# A nanobody against a DnaA N-terminal domain-containing protein

The target is a DnaA N-terminal domain-containing protein from Bacteroidota.

Target sequence: MTALTVWNNCLSFVKDNIQLQAYKTWFEPIIPIKLQDNILSVQVPSKFFYEWLEEHYVKLLKVALTKELGKDAKLVYIIKMENNYGK

Starting nanobody, numbered sequentially along the chain: QVQLVESGGGLVQAGDSLRLACAASGITESIIAMGWFRQAPGKEREYIARIRVVRGGTYYADSVKGRYTISRDNAKNTAYLQMNSLKPEDTANYYCAARGTGISLWDPDDFAYWGQGTQVTVSS

This is the structural model for those sequences.
């Protein structure tokens, strides 16, 4: 399976479990980047998105990704603004 | 990669205060939370305090609430733990921990990076 296919399946699950405005705000900006083995990498717009997702949606994401990739699924966030650490 | 170094531990008497510092270096990802744990000999590691970097806010375990204060100097990437009214039962090795961006830990209260610890001993 590709990263896009896995992420679209996860999004279908997420969409059914949260309010539409929350879905549009927090999940639509996420870009699937890479799938290697059971590790999905996604890009998020900022540290604030990462922190909000991990605080409020990480359990939902765990359920969704476990269904797609198995119990050893891993999620990696790539923060668009952090590929340059300001050095 | 992120490295954490604790300092400020030592031997004090009951009722004394002590301030621990945790300096983060080797920053290869953004730090979004820093926390403190302690472990007495033969006991499980206890999660005692956390400060969020981006959204703010603190957590304290009931065992230290009102006596300990966590703070952070964002310019220095350093967290501090002010420990007041120390008791012999506060004797432990104190570990700094940090959570960065990157791999999900599936639990917002887990940490990816750990210091080597600093010993605090409170004599009666």
């Amino acid at each position: 399976m590709t990263a896009l296919t896995v992420w679209n399946n996860c999004l279908s699950f997420v969409k059914d479990n949260i309010q539409l405005q929350a879905y549009k705000t927090w999940f639509e900006p996420i870009i699937p980047i890479k799938l290697q083995d059971n590790i999905l990498s996604v890009q998020v717009p900022s540290k604030f998105f990462y922190e909000w997702l991990e605080e409020h949606y990480v359990k939902l994401l765990k359920v969704a990704l476990t269904k797609e990739l198995g119990k050893d699924a891993k999620l990696v966030y790539i923060i668009k603004m952090e590929n340059n650490y300001g050095k | 990669q992120v490295q954490l170094v604790e300092s400020g531990g030592g031997l004090v008497q009951a009722g004394d205060s002590l301030r621990l510092a945790c300096a983060a270096s080797g920053i290869t990802e953004s730090i979004i939370a820093m926390g403190w744990f302690r472990q007495a000999p033969g006991k499980e590691r206890e999660y005692i305090a956390r400060i969020r970097v981006v959204r703010g806010g603190t957590y304290y375990a009931d065992s230290v609430k009102g006596r300990y204060t966590i703070s952070r100097d964002n310019a220095k990437n350093t967290a501090y733990l002010q420990m007041n009214s120390l008791k012999p039962e506060d004797t432990a090795n104190y570990y700094c921990a940090a959570r960065g961006t990157g791999i999900s830990l599936w639990d917002p209260d887990d940490f990816a990076y750990w210091g080597q610890g600093t010993q605090v001993t409170v004599s009666s």

All structures and outcomes here are computed, with predicted complexes scored at their interface, and none is measured.

## 1. T101P

Binder Thr101, in CDR3, rests against target Tyr50 and Ile79. With proline there, the mutant ranks better than the starting design and becomes the running best.

Pro101 lies against target Tyr77, and the pose shifts. Binder residues 29 and 31 gain backbone hydrogen bonds to target Lys47, while binder Arg55 loses its salt bridge to target Glu51. Proline restricts the backbone, so it may settle CDR3 into a more favorable shape.

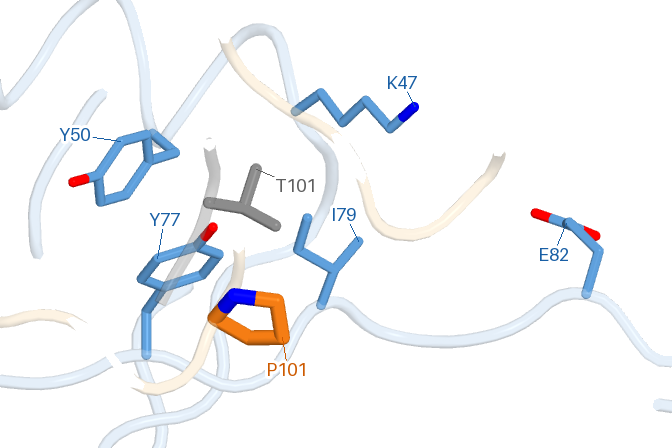
T101P near target Lys47, Tyr50, Tyr77 and Ile79, with the old side chain gray, the new one orange and target residues blue. Each close-up shows one of several predicted models, with close polar atoms joined by dashes; only those that persist from model to model count as bonds in the text.

## 2. S104F

In CDR3, binder Ser104 touches target Lys74 and hydrogen-bonds to the backbone of target Leu75. The mutant is far inferior to the running best by the score and is dropped.

No reliable binding pose emerges. Phenylalanine's side chain cannot hydrogen-bond, and its ring may be hard to fit with the rest of the loop unchanged.

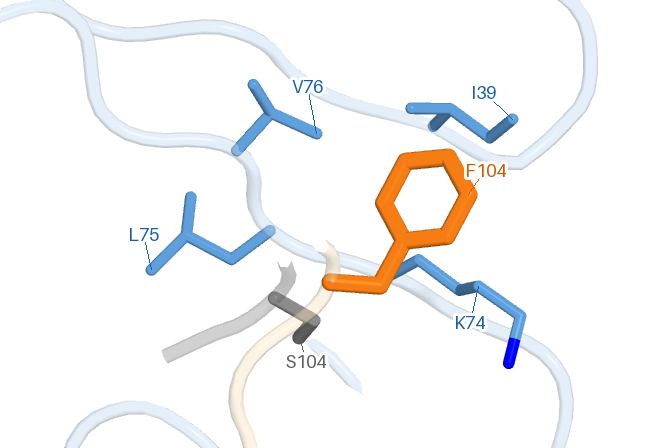
S104F beside target Ile39, Lys74, Leu75 and Val76.

## 3. R99Y

Binder Arg99, in CDR3, hydrogen-bonds to target Tyr50 and forms a salt bridge with target Glu54. Tyrosine ranks far worse, so arginine stays.

The prediction cannot place this mutant with confidence. A neutral ring cannot pair with the glutamate's charge, which probably removes an anchor on the target's helix.

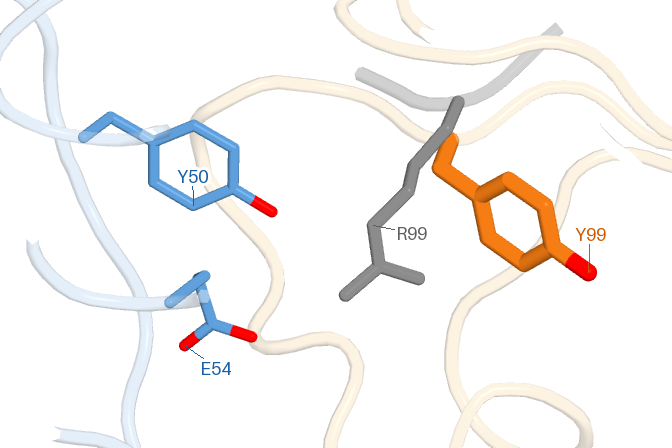
R99Y with target Tyr50 and Glu54.

## 4. G100D, I103A, S104F

Binder Gly100 makes a backbone hydrogen bond to target Tyr77, Ile103 grazes target Tyr50 and residues 75–77, and Ser104 contacts target Lys74 and Leu75. The mutant ranks about level with the running best, which stays.

Asp100 has no consistent partner, and Ala103 makes only faint contact. Phe104 lies against target Ile39, Lys74 and Val76. The ring that scores poorly alone is therefore tolerated in this setting, perhaps because the neighboring changes let the loop accommodate it.

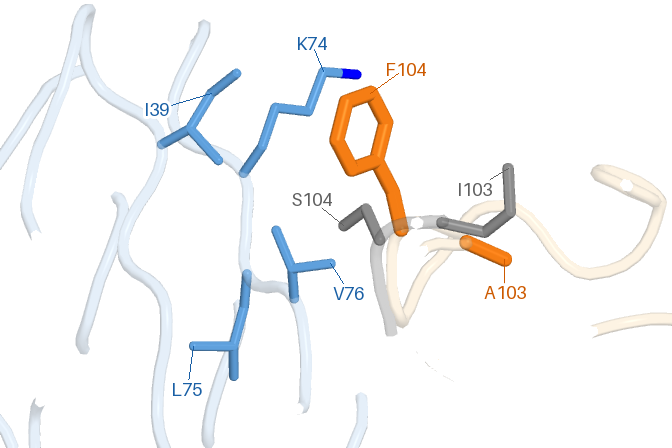
S104F and I103A beside target Ile39, Lys74, Leu75 and Val76.

## 5. I32L, R99K, I103T

Binder Ile32, in CDR1, sits against target Lys47, Tyr50 and Tyr77. Arg99 bonds to target Tyr50 and Glu54, and Ile103 is peripheral. By the score the mutant is roughly equal to the running best, and it is not kept.

Leu32 trades target Tyr77 for Ile79, Thr103 stays marginal, and Lys99 only brushes arginine's former partners. Keeping a positive charge at 99 may be enough, though the other changes could mask a cost.

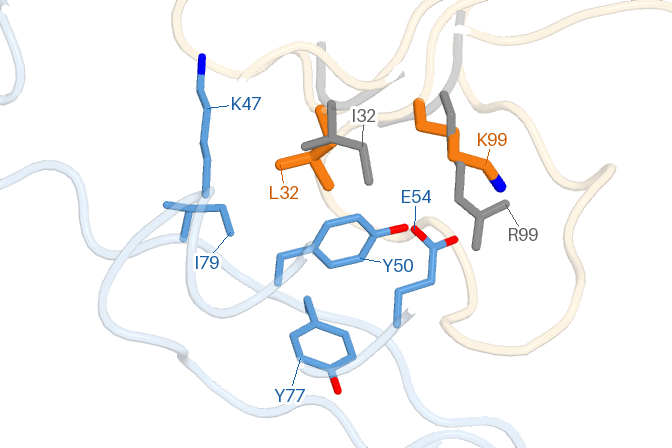
I32L and R99K with target Lys47, Tyr50, Glu54, Tyr77 and Ile79.

## 6. V53N, I103E, S104D

Binder Val53, in CDR2, makes a backbone hydrogen bond to target Glu51. Ile103 and Ser104 lie along the target strand spanning Lys74 to Tyr77. Together the changes rank far worse, and all are discarded.

The modelled pose is too uncertain to interpret. Adjacent carboxylates may be costly to bury against that strand, but V53N could also be responsible.

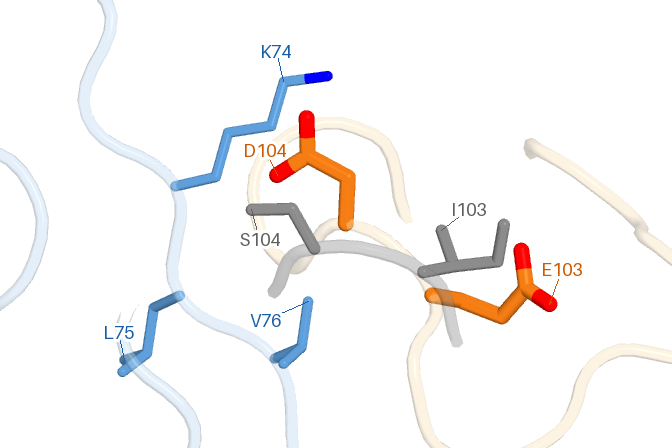
S104D and I103E beside target Lys74, Leu75 and Val76.

## 7. V54Y

Binder Val54, in CDR2, nestles against target Lys47, Phe48 and Glu51, and its backbone hydrogen-bonds to Glu51. The tyrosine mutant is inferior by the score, so valine remains.

Tyr54 keeps the other interactions but loses target Lys47. A compact, branched side chain seems to fit this helical surface more closely.

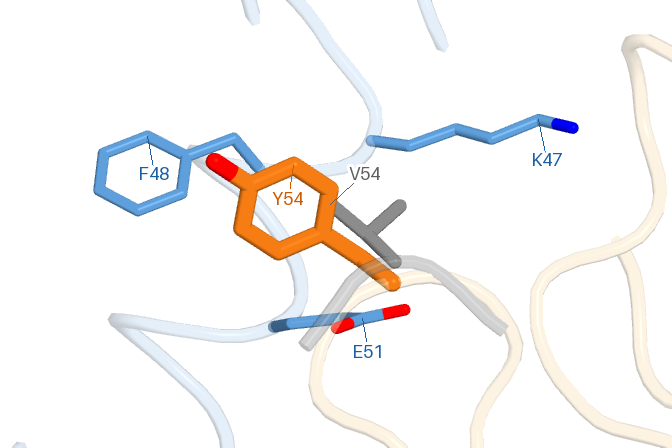
V54Y against target Lys47, Phe48 and Glu51.

## 8. S104N

Binder Ser104, which touches target Lys74 and bonds to the Leu75 backbone, becomes asparagine. This mutant ranks better and takes over as the running best.

Asn104 keeps the same partners, while binder Asp107 loses a salt bridge to target Lys74. The contacts do not explain the gain, although the amide may reach the backbone with better geometry.

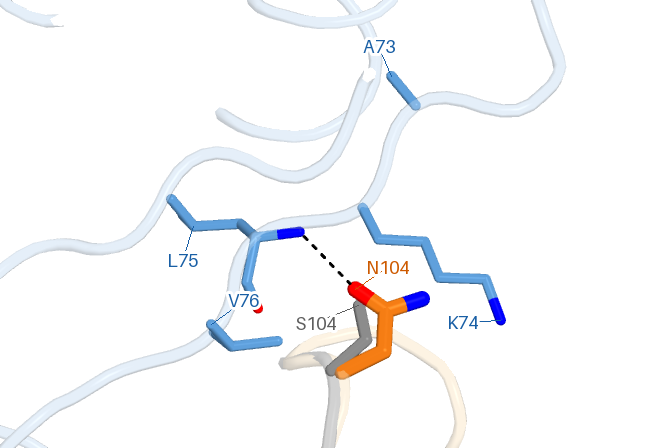
S104N beside target Ala73, Lys74, Leu75 and Val76.

## 9. N104Y

Binder Asn104 contacts target Lys74 and hydrogen-bonds to the Leu75 backbone. Tyrosine in its place is far inferior by the score, and asparagine is retained.

The model finds no dependable arrangement for the complex. As with S104F alone, an aromatic ring seems to fit poorly when the neighboring residues stay as they are.

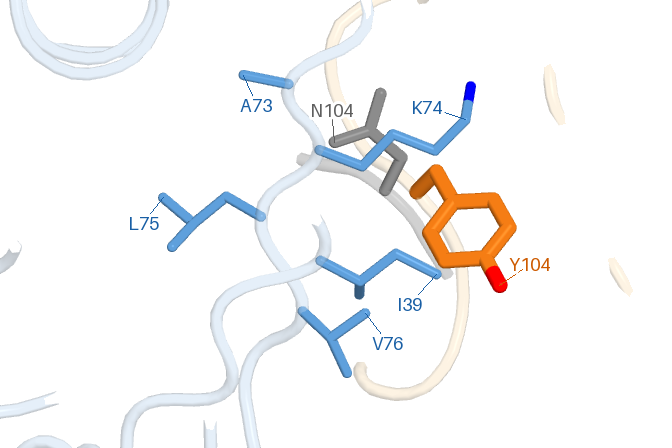
N104Y near target Ile39 and Ala73 through Val76.

## 10. E29S, R52G, N104S

Binder Glu29, in CDR1, makes a backbone hydrogen bond to target Lys47. Arg52, in CDR2, lies against target Glu51 and forms salt bridges with Glu54 and Glu55, while Asn104 contacts target Lys74 and Leu75. The mutant ranks far worse and is set aside.

Both serines keep their predecessors' contacts, but Gly52 only skims target Glu51. The lost salt bridges are a likely cause, and N104S also undoes an earlier gain.

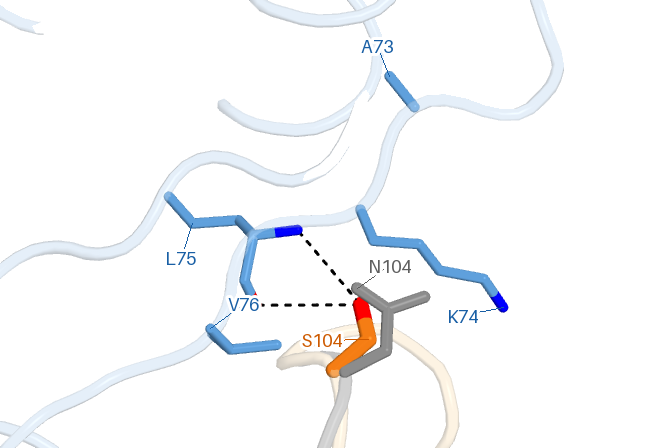
N104S beside target Ala73, Lys74, Leu75 and Val76.

## 11. I32L, L105V, W106F

Binder Ile32 touches target Lys47, Tyr50 and Tyr77. In CDR3, Leu105 contacts target Tyr50, Glu54, Val58 and Leu61, and pairs its backbone with Leu75. Trp106 fills a groove lined by target Leu61, Lys62, Leu65 and residues 73–75, hydrogen-bonding to the Ala73 backbone. The mutant is superior by the score, and all three changes carry forward.

Leu32 reaches target Ile79. Val105 keeps the backbone pairing and rests on target Leu75 and Tyr77. Phe106 gives up the hydrogen bond but adds target Val58. The smaller CDR3 side chains may share this largely hydrophobic groove more comfortably, though no single change can take the credit.

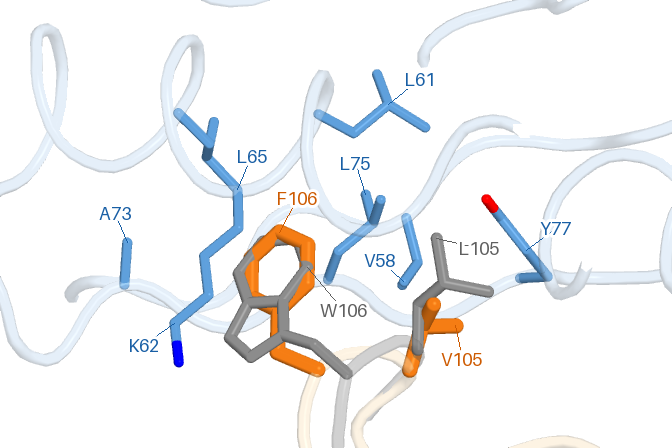
W106F and L105V among target Val58, Leu61, Lys62, Leu65, Ala73, Leu75 and Tyr77.

## 12. V54Q, R55S, G102S

Binder Val54 touches target Lys47, Phe48 and Glu51. Arg55 lies across target Phe48, Glu51 and Trp52 and forms a salt bridge with Glu55, while Gly102 grazes target Val76 and Tyr77. The combination ranks worse and is not adopted.

Gln54 loses target Lys47, as tyrosine does, and Ser102 stays marginal. Ser55 hydrogen-bonds to target Glu51 but loses the aromatic contacts and salt bridge, so arginine's length and charge probably both help.

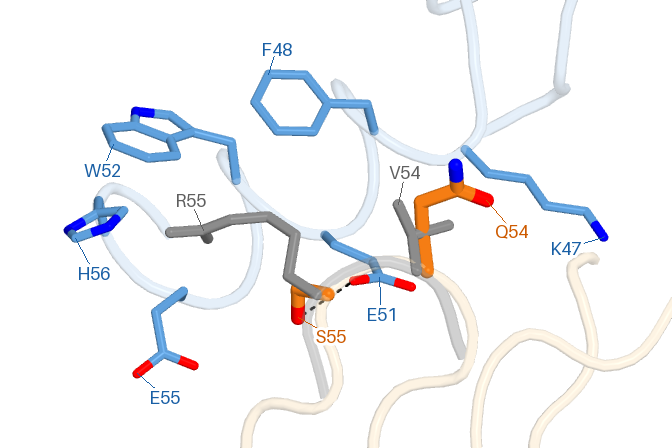
R55S and V54Q near target Lys47, Phe48, Glu51, Trp52 and Glu55.

## 13. E29S, N104A, V105L

Binder Glu29 bonds through its backbone to target Lys47. Asn104 and Val105 both hydrogen-bond to the backbone of target Leu75. By the score this mutant is far inferior, leaving the running best unchanged.

Ser29 keeps its bond, and Leu105 extends to target Glu54 and Val58. Ala104 still touches target Lys74 but loses the hydrogen bond to Leu75. That loss is a plausible cause, though it is not isolated and contacts are gained elsewhere.

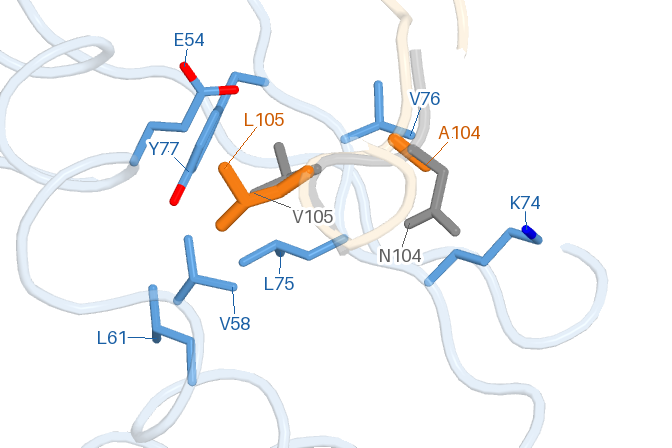
V105L and N104A near target Glu54, Val58, Leu61 and Lys74 through Tyr77.

## 14. G57K

Binder Gly57, in CDR2, makes slight contact with target Glu55. The lysine mutant ranks worse, and glycine stays.

Lys57 leans on target Glu55 without forming a salt bridge. The added contact does not account for the drop, but the loop may depend on glycine's backbone freedom.

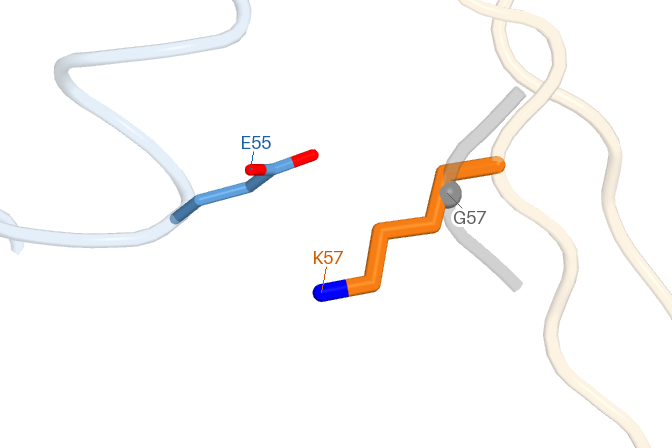
G57K next to target Glu55.

## 15. I31Q, L32F, F106Y

Binder Ile31 makes a backbone hydrogen bond to target Lys47, Leu32 touches target Lys47, Tyr50 and Ile79, and Phe106 occupies the groove. The mutant ranks far worse than the running best and is dropped.

Its position on the target cannot be predicted reliably. Tyr106 might bury an unpaired hydroxyl among hydrophobic side chains, but the CDR1 changes could contribute too.

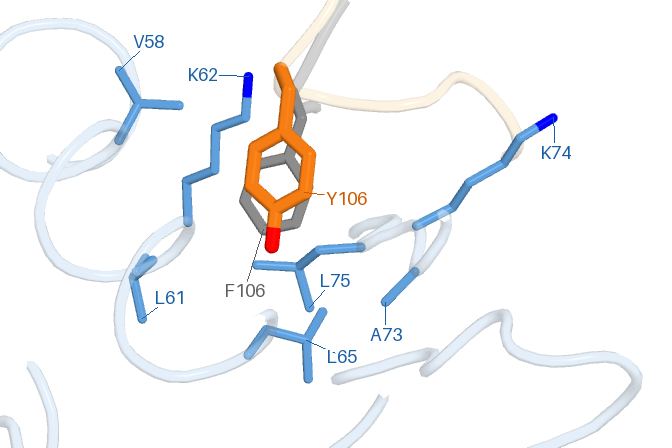
F106Y among target Val58, Leu61, Lys62, Leu65 and Ala73 through Leu75.

## 16. E29Q, I103V, D109E

Binder Glu29 bonds through its backbone to target Lys47. Ile103 lightly brushes target Tyr50, Glu54, Leu75 and Val76, and Asp109, in CDR3, has no lasting target contact. Superior by the score, the mutant becomes the running best.

Gln29 keeps the bond, Val103 remains peripheral, and Glu109 still has no steady partner. Binder Val105 gains contact with target Val76, hinting at a closer fit to the strand, but the source of the improvement is unclear.

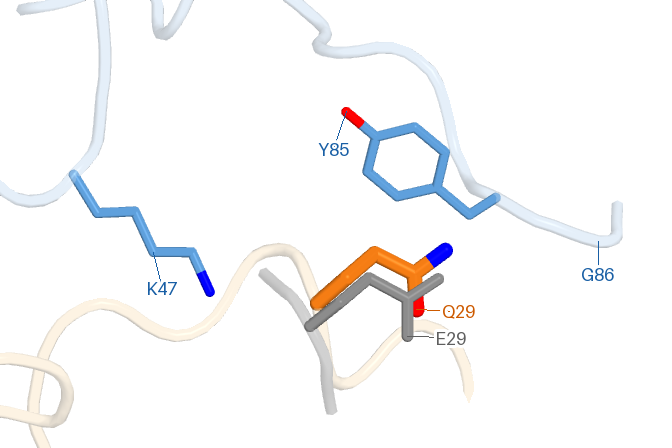
E29Q near target Lys47, Tyr85 and Gly86.

## 17. L32F, R52K, P101T

Binder Leu32 touches target Lys47, Tyr50 and Ile79. Arg52 lies against target Glu51, Glu54 and Glu55, forming salt bridges with the latter two, and Pro101 grazes target Tyr77. This mutant ranks worse and is not kept.

Phe32 retains leucine's partners, and Lys52 keeps the salt bridges with less surrounding contact. Thr101 only skims target Tyr77 and Ile79. Undoing the earlier proline gain may explain part of the decline.

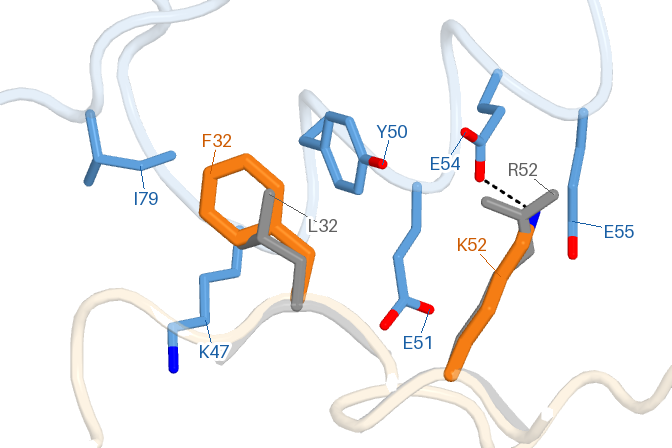
L32F and R52K with target Lys47, Tyr50, Glu51, Glu54, Glu55 and Ile79.

## The best design

Mutant 16 is the overall best. It ranks far better than the start and has a confidently predicted interface. It carries E29Q, I32L, T101P, I103V, S104N, L105V, W106F and D109E.

Final sequence: QVQLVESGGGLVQAGDSLRLACAASGITQSILAMGWFRQAPGKEREYIARIRVVRGGTYYADSVKGRYTISRDNAKNTAYLQMNSLKPEDTANYYCAARGPGVNVFDPEDFAYWGQGTQVTVSS

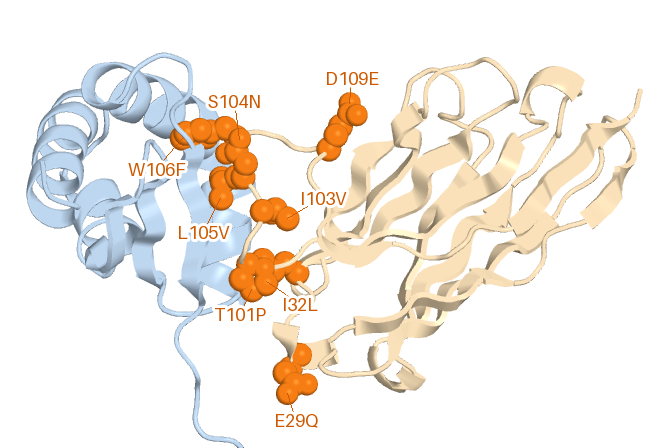
The final complex, with the target pale blue, the binder pale orange and side chains that differ from the start as orange spheres.

## What this target wants

The predictions favor positive side chains facing the target's acidic helix. Binder Arg52, Arg55 and Arg99 pair with target Glu54 and Glu55, and Arg55 also covers target Phe48 and Trp52. Nearby, they favor compact Val54 and an aliphatic residue at 32, with the CDR1 backbone bonded to target Lys47.

In CDR3 they favor Pro101 and a small hydrogen-bonding residue at 104, with asparagine ranking best. A hydrophobic residue at 105 pairs its backbone with target Leu75, and an aromatic ring at 106 fills the groove around target Leu61 and Leu65. Val105 and Phe106 rank best, though only as part of a combination.

The predictions disfavor neutralizing the arginines, tyrosine at 54, lysine at 57, and an aromatic residue at 104 without accompanying loop changes. Acidic residues at 103 and 104 and tyrosine at 106 also look risky, but that evidence comes only from mutants with several changes.